# Editing a nanobody against a bacterial STAS domain

The target is a STAS domain-containing protein from Amycolatopsis magusensis, and the binder is a nanobody, numbered sequentially rather than by an antibody scheme. Every structure and binding effect here is computed, not measured.

Target: MDATPPLLTVASRLLGDTVRLISVCGEVDVTTGPQLDSALAQAWTPPSPCALLVDLGNTTFFGSSGLRCLLTADHEARTHGATFGVCNPSRPALRALKAAALDGVFPLYTTTSAALAHHTP

Starting binder: QVQLVESGGGLVQAGGSLRLSCAASGIISSIFEMGWYRQAPGKERELVAGIYRALGFTYYADSVKGRFTISRDNAKNTVYLQMNSLKPEDTAVYYCAARVRGRPILEYWGQGTQVTVSS

Predicted complex (target, then binder):
């Protein structure tokens, strides 16, 4: 009986039927990226939010696979008429975003509270 | 400010091919996403394909997947749409669009180029 913690844990929370908050914990790489993609795709399950926020505060590794997940989510939000943002990026996540010149593409909030304040009706 | 100029439209037989080009000029360093949209008479403008600067990430409308390919030539600041196996329902004005840093939408649009596919 020895449980090894998962490399990636993704939690989803719908706040007030308007904001879907996806909290990402662990490593986002080529192996775990599909798990994050699946969670983001399910963010539109009714009731469909008007905003999708991704909290990257507990990410310990964030590579190109993670960036691709965020790009997919940005496009998908637009097709649903919803907004997309990233909040609370860990140091690895922020470095990846800046290296790809994505830190000015999505709304990027230093805290989850700030993100929620902008996206709550 | 960014300017977009489309070219390559025309009349083509069903089953044929065309390659559209969109040349960007102005403050092009701020562009992080470019795409193609189309509008047929009496219909709303619809997505065709897009490409992000980052990672070469591309996306397509379901109606064109497998037939159309978007690509980018960074040296020429030009985005291409290769359109193969054209059908009469692809007839539309095709618009190039770009999204720049700090904006959530595709803000800049070209004048459009007509594509007509005859049966």
């Amino acid at each position: 009986m020895d449980a090894t913690p998962p490399l990636l844990t993704v939690a989803s929370r719908l706040l007030g039927d308007t904001v879907r908050l996806i909290s990402v914990c662990g490593e986002v790489d080529v192996t775990t990226g599909p798990q994050l993609d699946s969670a983001l795709a399910q963010a539109w399950t009714p009731p469909s939010p008007c905003a999708l926020l991704v909290d990257l505060g507990n990410t310990t590794f964030f590579g190109s696979s993670g960036l691709r997940c965020l790009l997919t989510a940005d496009h998908e939000a637009r097709t649903h008429g919803a907004t997309f943002g990233v909040c609370n990026p860990s140091r690895p996540a922020l470095r990846a975003l800046k290296a790809a010149a994505l830190d000015g593409v999505f709304p990027l909030y230093t805290t989850t509270s700030a993100a929620l304040a902008h996206h709550t009706p | 400010q960014v300017q977009l100029v489309e070219s390559g439209g025309g009349l083509v037989q069903a089953g044929g091919s065309l390659r559209l080009s969109c040349a960007a000029s102005g403050i092009i360093s701020s562009i992080f996403e470019m795409g193609w949209y189309r509008q047929a008479p009496g219909k709303e403008r619809e997505l065709v394909a897009g490409i992000y600067r980052a990672l070469g990430f591309t996306y397509y409308a379901d109606s064109v997947k497998g037939r159309f390919t978007i690509s980018r030539d960074n040296a020429k600041n030009t985005v291409y749409l290769q359109m193969n196996s054209l059908k009469p329902e692809d007839t539309a004005v095709y618009y190039c669009a770009a999204r720049v840093r700090g904006r959530p939408i595709l803000e800049y649009w070209g004048q459009g180029t007509q594509v007509t596919v005859s049966s």

The starting design sits against a target helix and a neighbouring loop. In the binder's CDR2, Y52, L55, F57 and Y59 line the helix from target L67 to H75, while A54 touches target L102. Binder E33 pairs with target R78 and binder R99 with target D74, though each also lies near a like charge. Binder F32, R101 and G102 meet the loop at target D103 to V105.

Each step is compared with the reference, the best design so far.

1. Q: Good or bad for predicted binding: L55E with R101Y?

A: Very bad. In the reference, binder L55 rests against target L67 and R68, with a backbone hydrogen bond to R68, and binder R101 forms a salt bridge with target D103. Glutamate puts a charge on a hydrophobic contact, and tyrosine cannot keep the salt bridge. Either could be responsible, but the variant has no reliable pose to inspect.

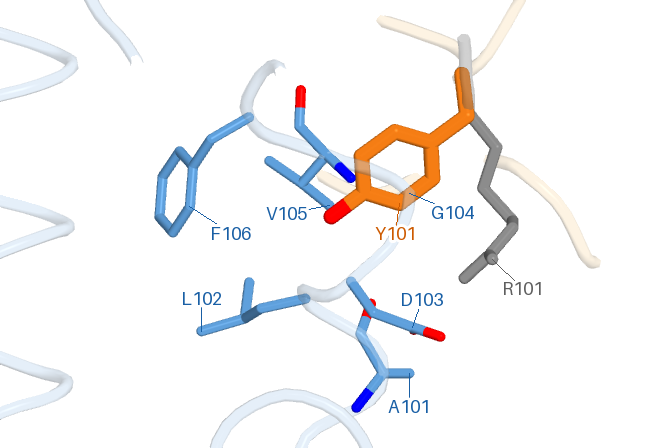
R101Y near target A101 to F106, laid onto the earlier pose, with the old side chain gray, the new one orange and target residues blue. Each close-up shows one of several predicted models, with close polar atoms joined by dashes; only those that persist from model to model count as bonds in the text.

2. Q: Would L55A with R99K hurt the binder's modelled grip?

A: Yes, severely. Alanine removes most of the leucine surface that meets target L67 and R68. Lysine keeps the charge of binder R99 but has less reach toward target D74 and fewer hydrogen-bonding options. With the docking now uncertain, both explanations remain inferences.

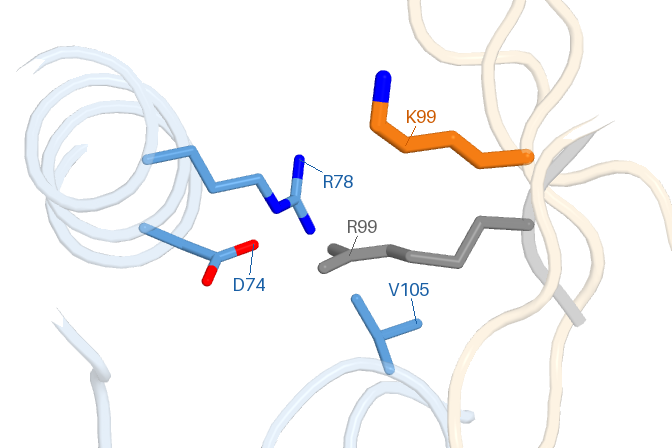
R99K with target D74, R78 and V105.

3. Q: Should L55N with F57H be considered a predicted gain of binding?

A: No, it is a large loss. Binder F57 covers target R68, L71 and T72, next to L55's patch. Both replacements are more polar, which probably suits leucines and the hydrocarbon stem of an arginine poorly. No dependable complex emerges.

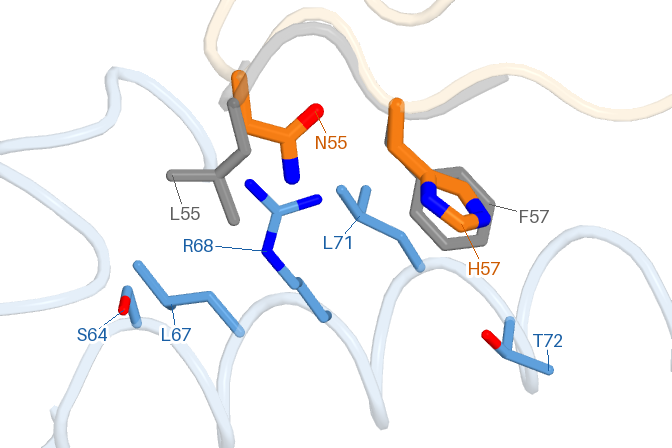
L55N and F57H laid onto the earlier pose, with target S64, L67, R68, L71 and T72.

4. Q: Is the F32Y, L106S variant a weaker or stronger predicted partner?

A: Weaker, it appears. Binder F32 leans on target V105, while binder L106 in CDR3 has no lasting contact. An added hydroxyl may sit badly beside the valine, but the variant's placement is too uncertain to tell.

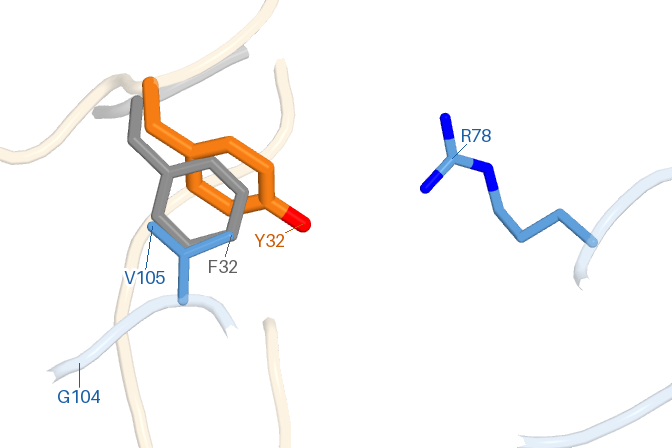
F32Y with target R78, G104 and V105.

5. Q: Good or bad for computed binding: F32Y with L55F?

A: Very bad, and again the pose is unresolved. Phenylalanine keeps binder position 55 hydrophobic but brings a broad, rigid ring to target L67 and R68. The loss exceeds that of step 4, which shares F32Y, hinting that shape matters at 55.

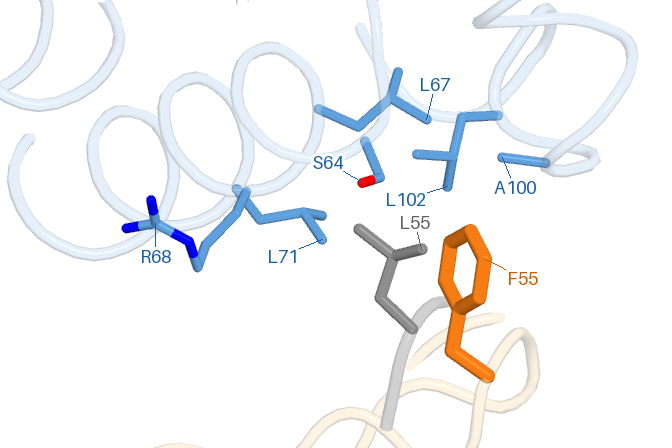
L55F with target S64, L67, R68, L71, A100 and L102.

6. Q: Would Y52H with F57E be expected to hurt the grip?

A: Yes, it would weaken it greatly. Binder Y52 lies on target L71 and hydrogen-bonds to D74, a span that histidine may be too short to cover. Glutamate at binder 57 could attract target R68 but would also bring charge against L71. Neither edit's contacts can be read reliably.

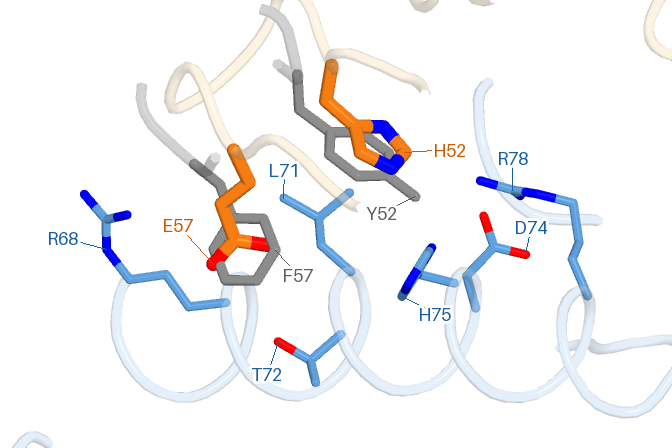
Y52H and F57E with target R68, L71, T72, D74, H75 and R78.

7. Q: Should I28T with F57V count as a predicted gain of binding?

A: Yes, it gains. Binder V57 keeps the contacts with target R68 and L71 and gives up T72, while binder Y52 now also packs against target H75. Position 28, in CDR1, has no steady contact before or after. A compact hydrophobic residue may let CDR2 settle better on the helix, though I28T could contribute indirectly. Both edits enter the reference.

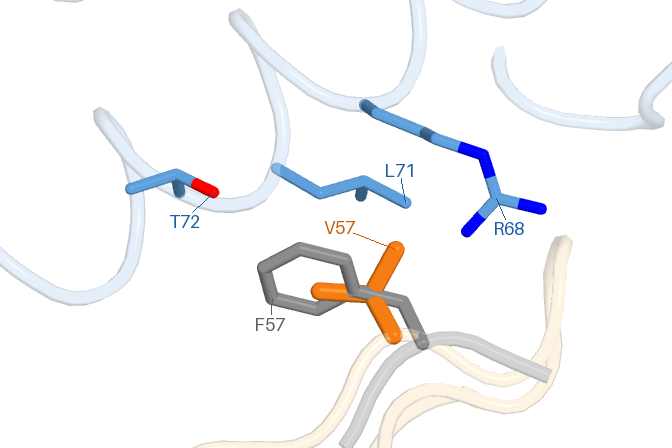
F57V with target R68, L71 and T72.

8. Q: Is the V100T, L106S variant a weaker or stronger partner in the model?

A: Stronger, it appears. Binder L106, which by now touches target R78, loses that contact as serine, and binder position 100 has none either way. Elsewhere, binder L55 reaches target S64 and binder R101 reaches target V105. Binder E33 moves away from the like-charged target D74, but R99's salt bridge to D74 and A54's contact with target L102 disappear. This mixed exchange does not clearly explain the gain, which may come from a shift in CDR3. Both edits are kept.

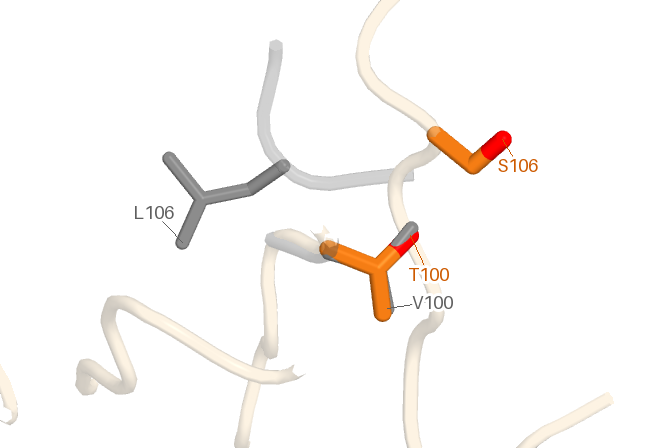
L106S and V100T, with the old binder laid onto the new pose and no target residue close enough to draw.

9. Q: Good or bad for predicted binding: R101L with G102L?

A: Very bad. Leucine at binder 101 still touches target G104 and V105, but it has no charge to offer the nearby D103. At binder 102, the backbone-to-backbone hydrogen bond with target G104 vanishes. Glycine's flexibility may be what permits that close approach.

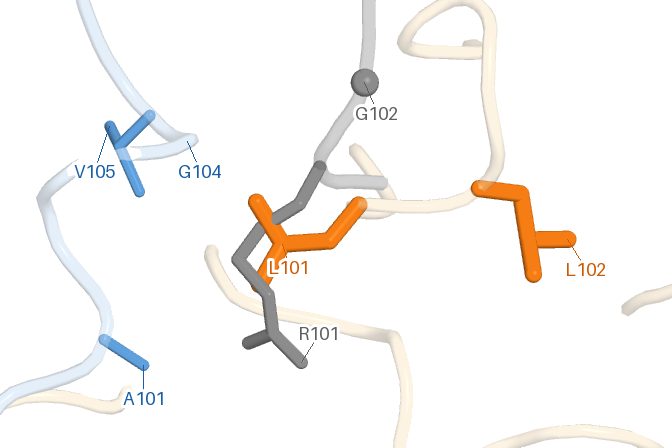
R101L and G102L with target A101, G104 and V105.

10. Q: Would V57L with R103P hurt the computed grip?

A: Yes, it would weaken it. Binder L57 meets the same target residues as valine, R68 and L71, while binder L55 loses target S64. Binder R103 hydrogen-bonds to the backbone of target F106 and rests on P107, and proline keeps neither contact. Those losses or the extra bulk at 57 could be the cause.

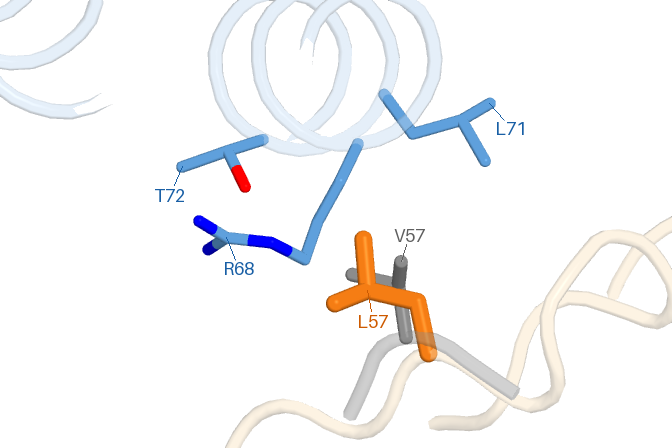
V57L with target R68, L71 and T72.

11. Q: Should F32D with R99Q be considered a gain in predicted binding?

A: No, it loses heavily, and no trustworthy pose remains. Aspartate places a charge where binder F32 meets the hydrophobic target V105. Glutamine at binder 99 should ease repulsion from target R78, but any such benefit is evidently outweighed.

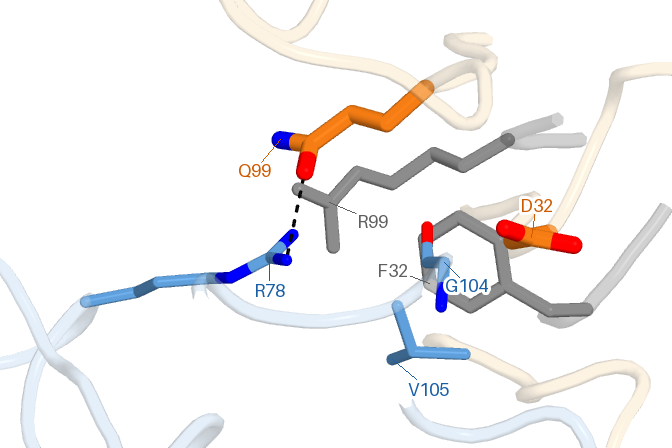
R99Q and F32D with target R78, G104 and V105.

12. Q: Is the Y52F, G102A variant expected to be a weaker or stronger partner?

A: Much weaker, with its position on the target unsettled. In the reference, binder Y52 hydrogen-bonds to target D74 and R78 and to the backbone of L71 and H75. Phenylalanine keeps the ring but lacks the hydroxyl for such bonds. Alanine at binder 102 may also disturb the backbone pairing with target G104.

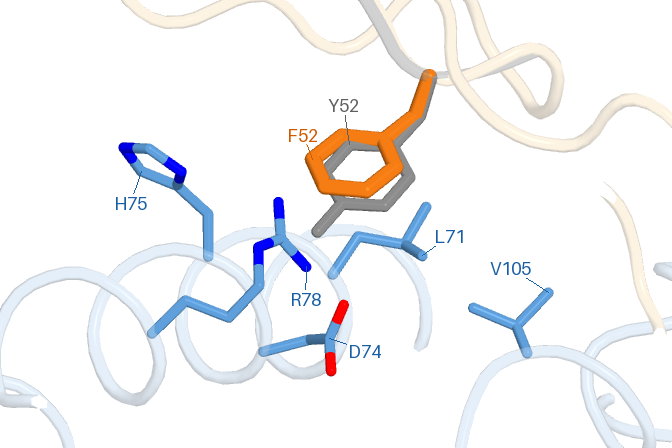
Y52F laid onto the earlier pose, with target L71, D74, H75, R78 and V105.

13. Q: Good or bad for modelled binding: F32A with R103P?

A: Good. Binder A32 only grazes target V105, and binder P103 again gives up target F106 and P107. However, binder Y52 now packs against V105, and binder R101 trades V105 for a hydrogen bond to the backbone of target A101. Binder L55 loses target S64, and E33 again lies near target D74. Removing the ring at 32 may give Y52 room. Step 10 applies R103P to the same reference and loses, so the difference lies in having F32A rather than V57L. Both edits join the reference.

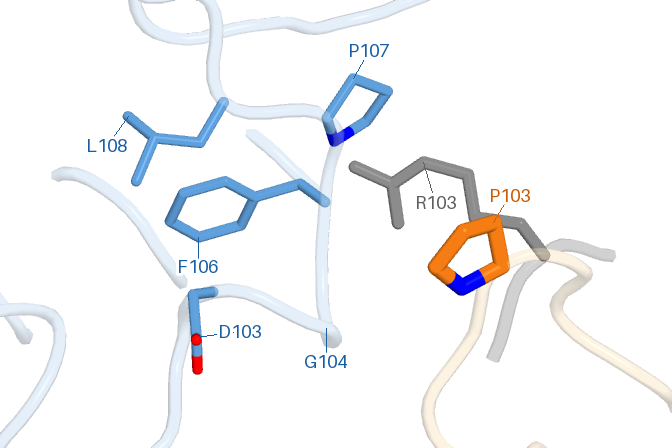
R103P with target D103, G104, F106, P107 and L108.

14. Q: Would L55Y with Y59W hurt the predicted grip?

A: Yes, badly. Binder Y55 extends to target S64 and A100 while still touching L67 and R68, but the backbone hydrogen bond to R68 is gone. Binder W59 stays on target H75, and binder A32 and I105 gain packing on target V105 and F106, respectively. The larger rings may displace CDR2, so wider contact need not mean a better fit.

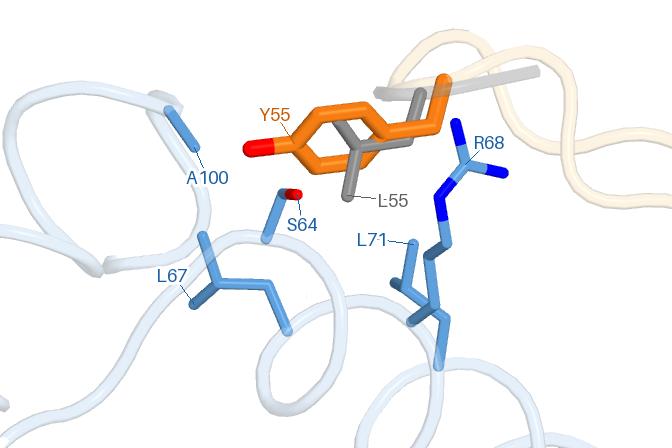
L55Y with target S64, L67, R68, L71 and A100.

15. Q: Should Y52A with V57M be considered a computed gain of binding?

A: No, binding falls sharply. Alanine at binder 52 loses all of tyrosine's hydrogen bonds and its packing on target L71, H75 and V105. Binder M57 retains target R68 and L71. New contacts from binder E33, A54 and I105 to target H75, L102 and F106, respectively, do not compensate. The missing tyrosine is the likelier cause.

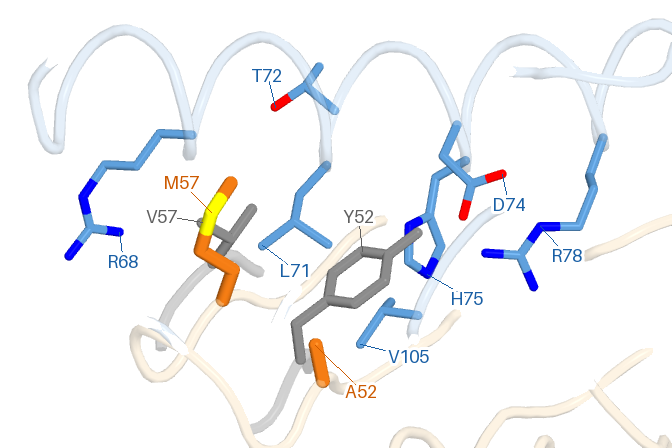
Y52A and V57M with target R68, L71, T72, D74, H75, R78 and V105.

16. Q: Is the L55V, R99Y variant a weaker or stronger predicted partner?

A: Far weaker, it appears, with no convincing pose. Valine may be too short to fill binder L55's place against target L67 and R68. Binder R99 packs against target R78 despite their like charges, and tyrosine may not reproduce that fit.

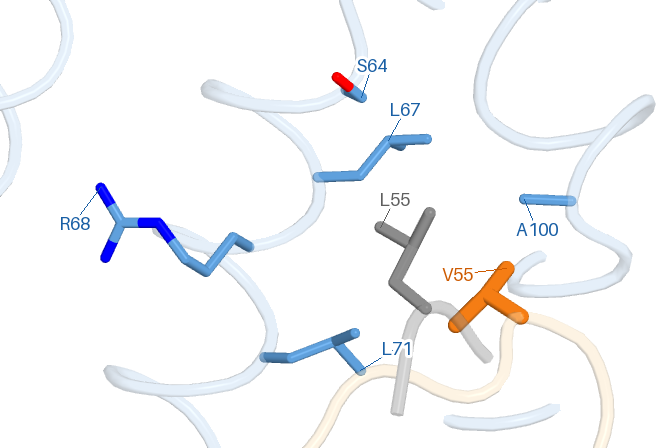
L55V with target S64, L67, R68, L71 and A100.

The best design comes from step 13 and carries I28T, F32A, F57V, V100T, R103P and L106S. Its modelled interface is confident, and it is predicted to bind far better than the start.

Final binder: QVQLVESGGGLVQAGGSLRLSCAASGITSSIAEMGWYRQAPGKERELVAGIYRALGVTYYADSVKGRFTISRDNAKNTVYLQMNSLKPEDTAVYYCAARTRGPPISEYWGQGTQVTVSS

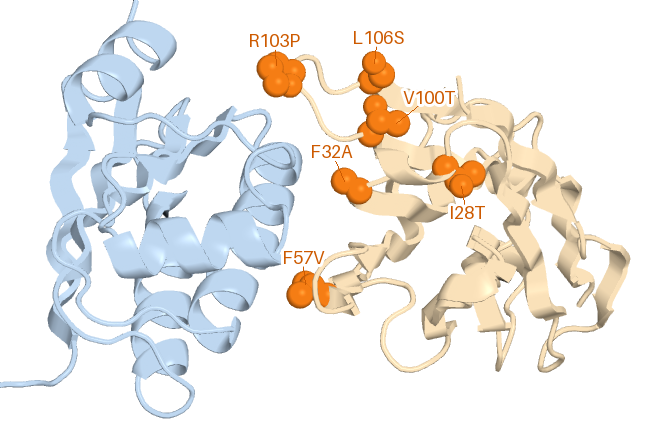
The final complex, with the target pale blue, the binder pale orange and side chains that differ from the start as orange spheres.

What does this target want? Since the edits come in pairs, preferences at single positions are inferences. Along the helix, the predictions favor tyrosine at binder 52, with a ring for target L71, H75 and V105 and a hydroxyl for D74 and R78. They favor leucine at 55 against target L67 and R68, and a compact hydrophobic valine at 57 against R68 and L71. Binder Y59 rests on target H75, while binder E33 and R99 flank target R78. Along the loop, they favor arginine at binder 101 for target D103, glycine at 102 for backbone pairing with target G104, and a small alanine at 32.

The predictions discourage polar or charged replacements at binder 55 and 57, reshaping L55, removing the Y52 hydroxyl, replacing R99 and adding a side chain at 102. The target contacts made by binder 103 and 106 appear dispensable.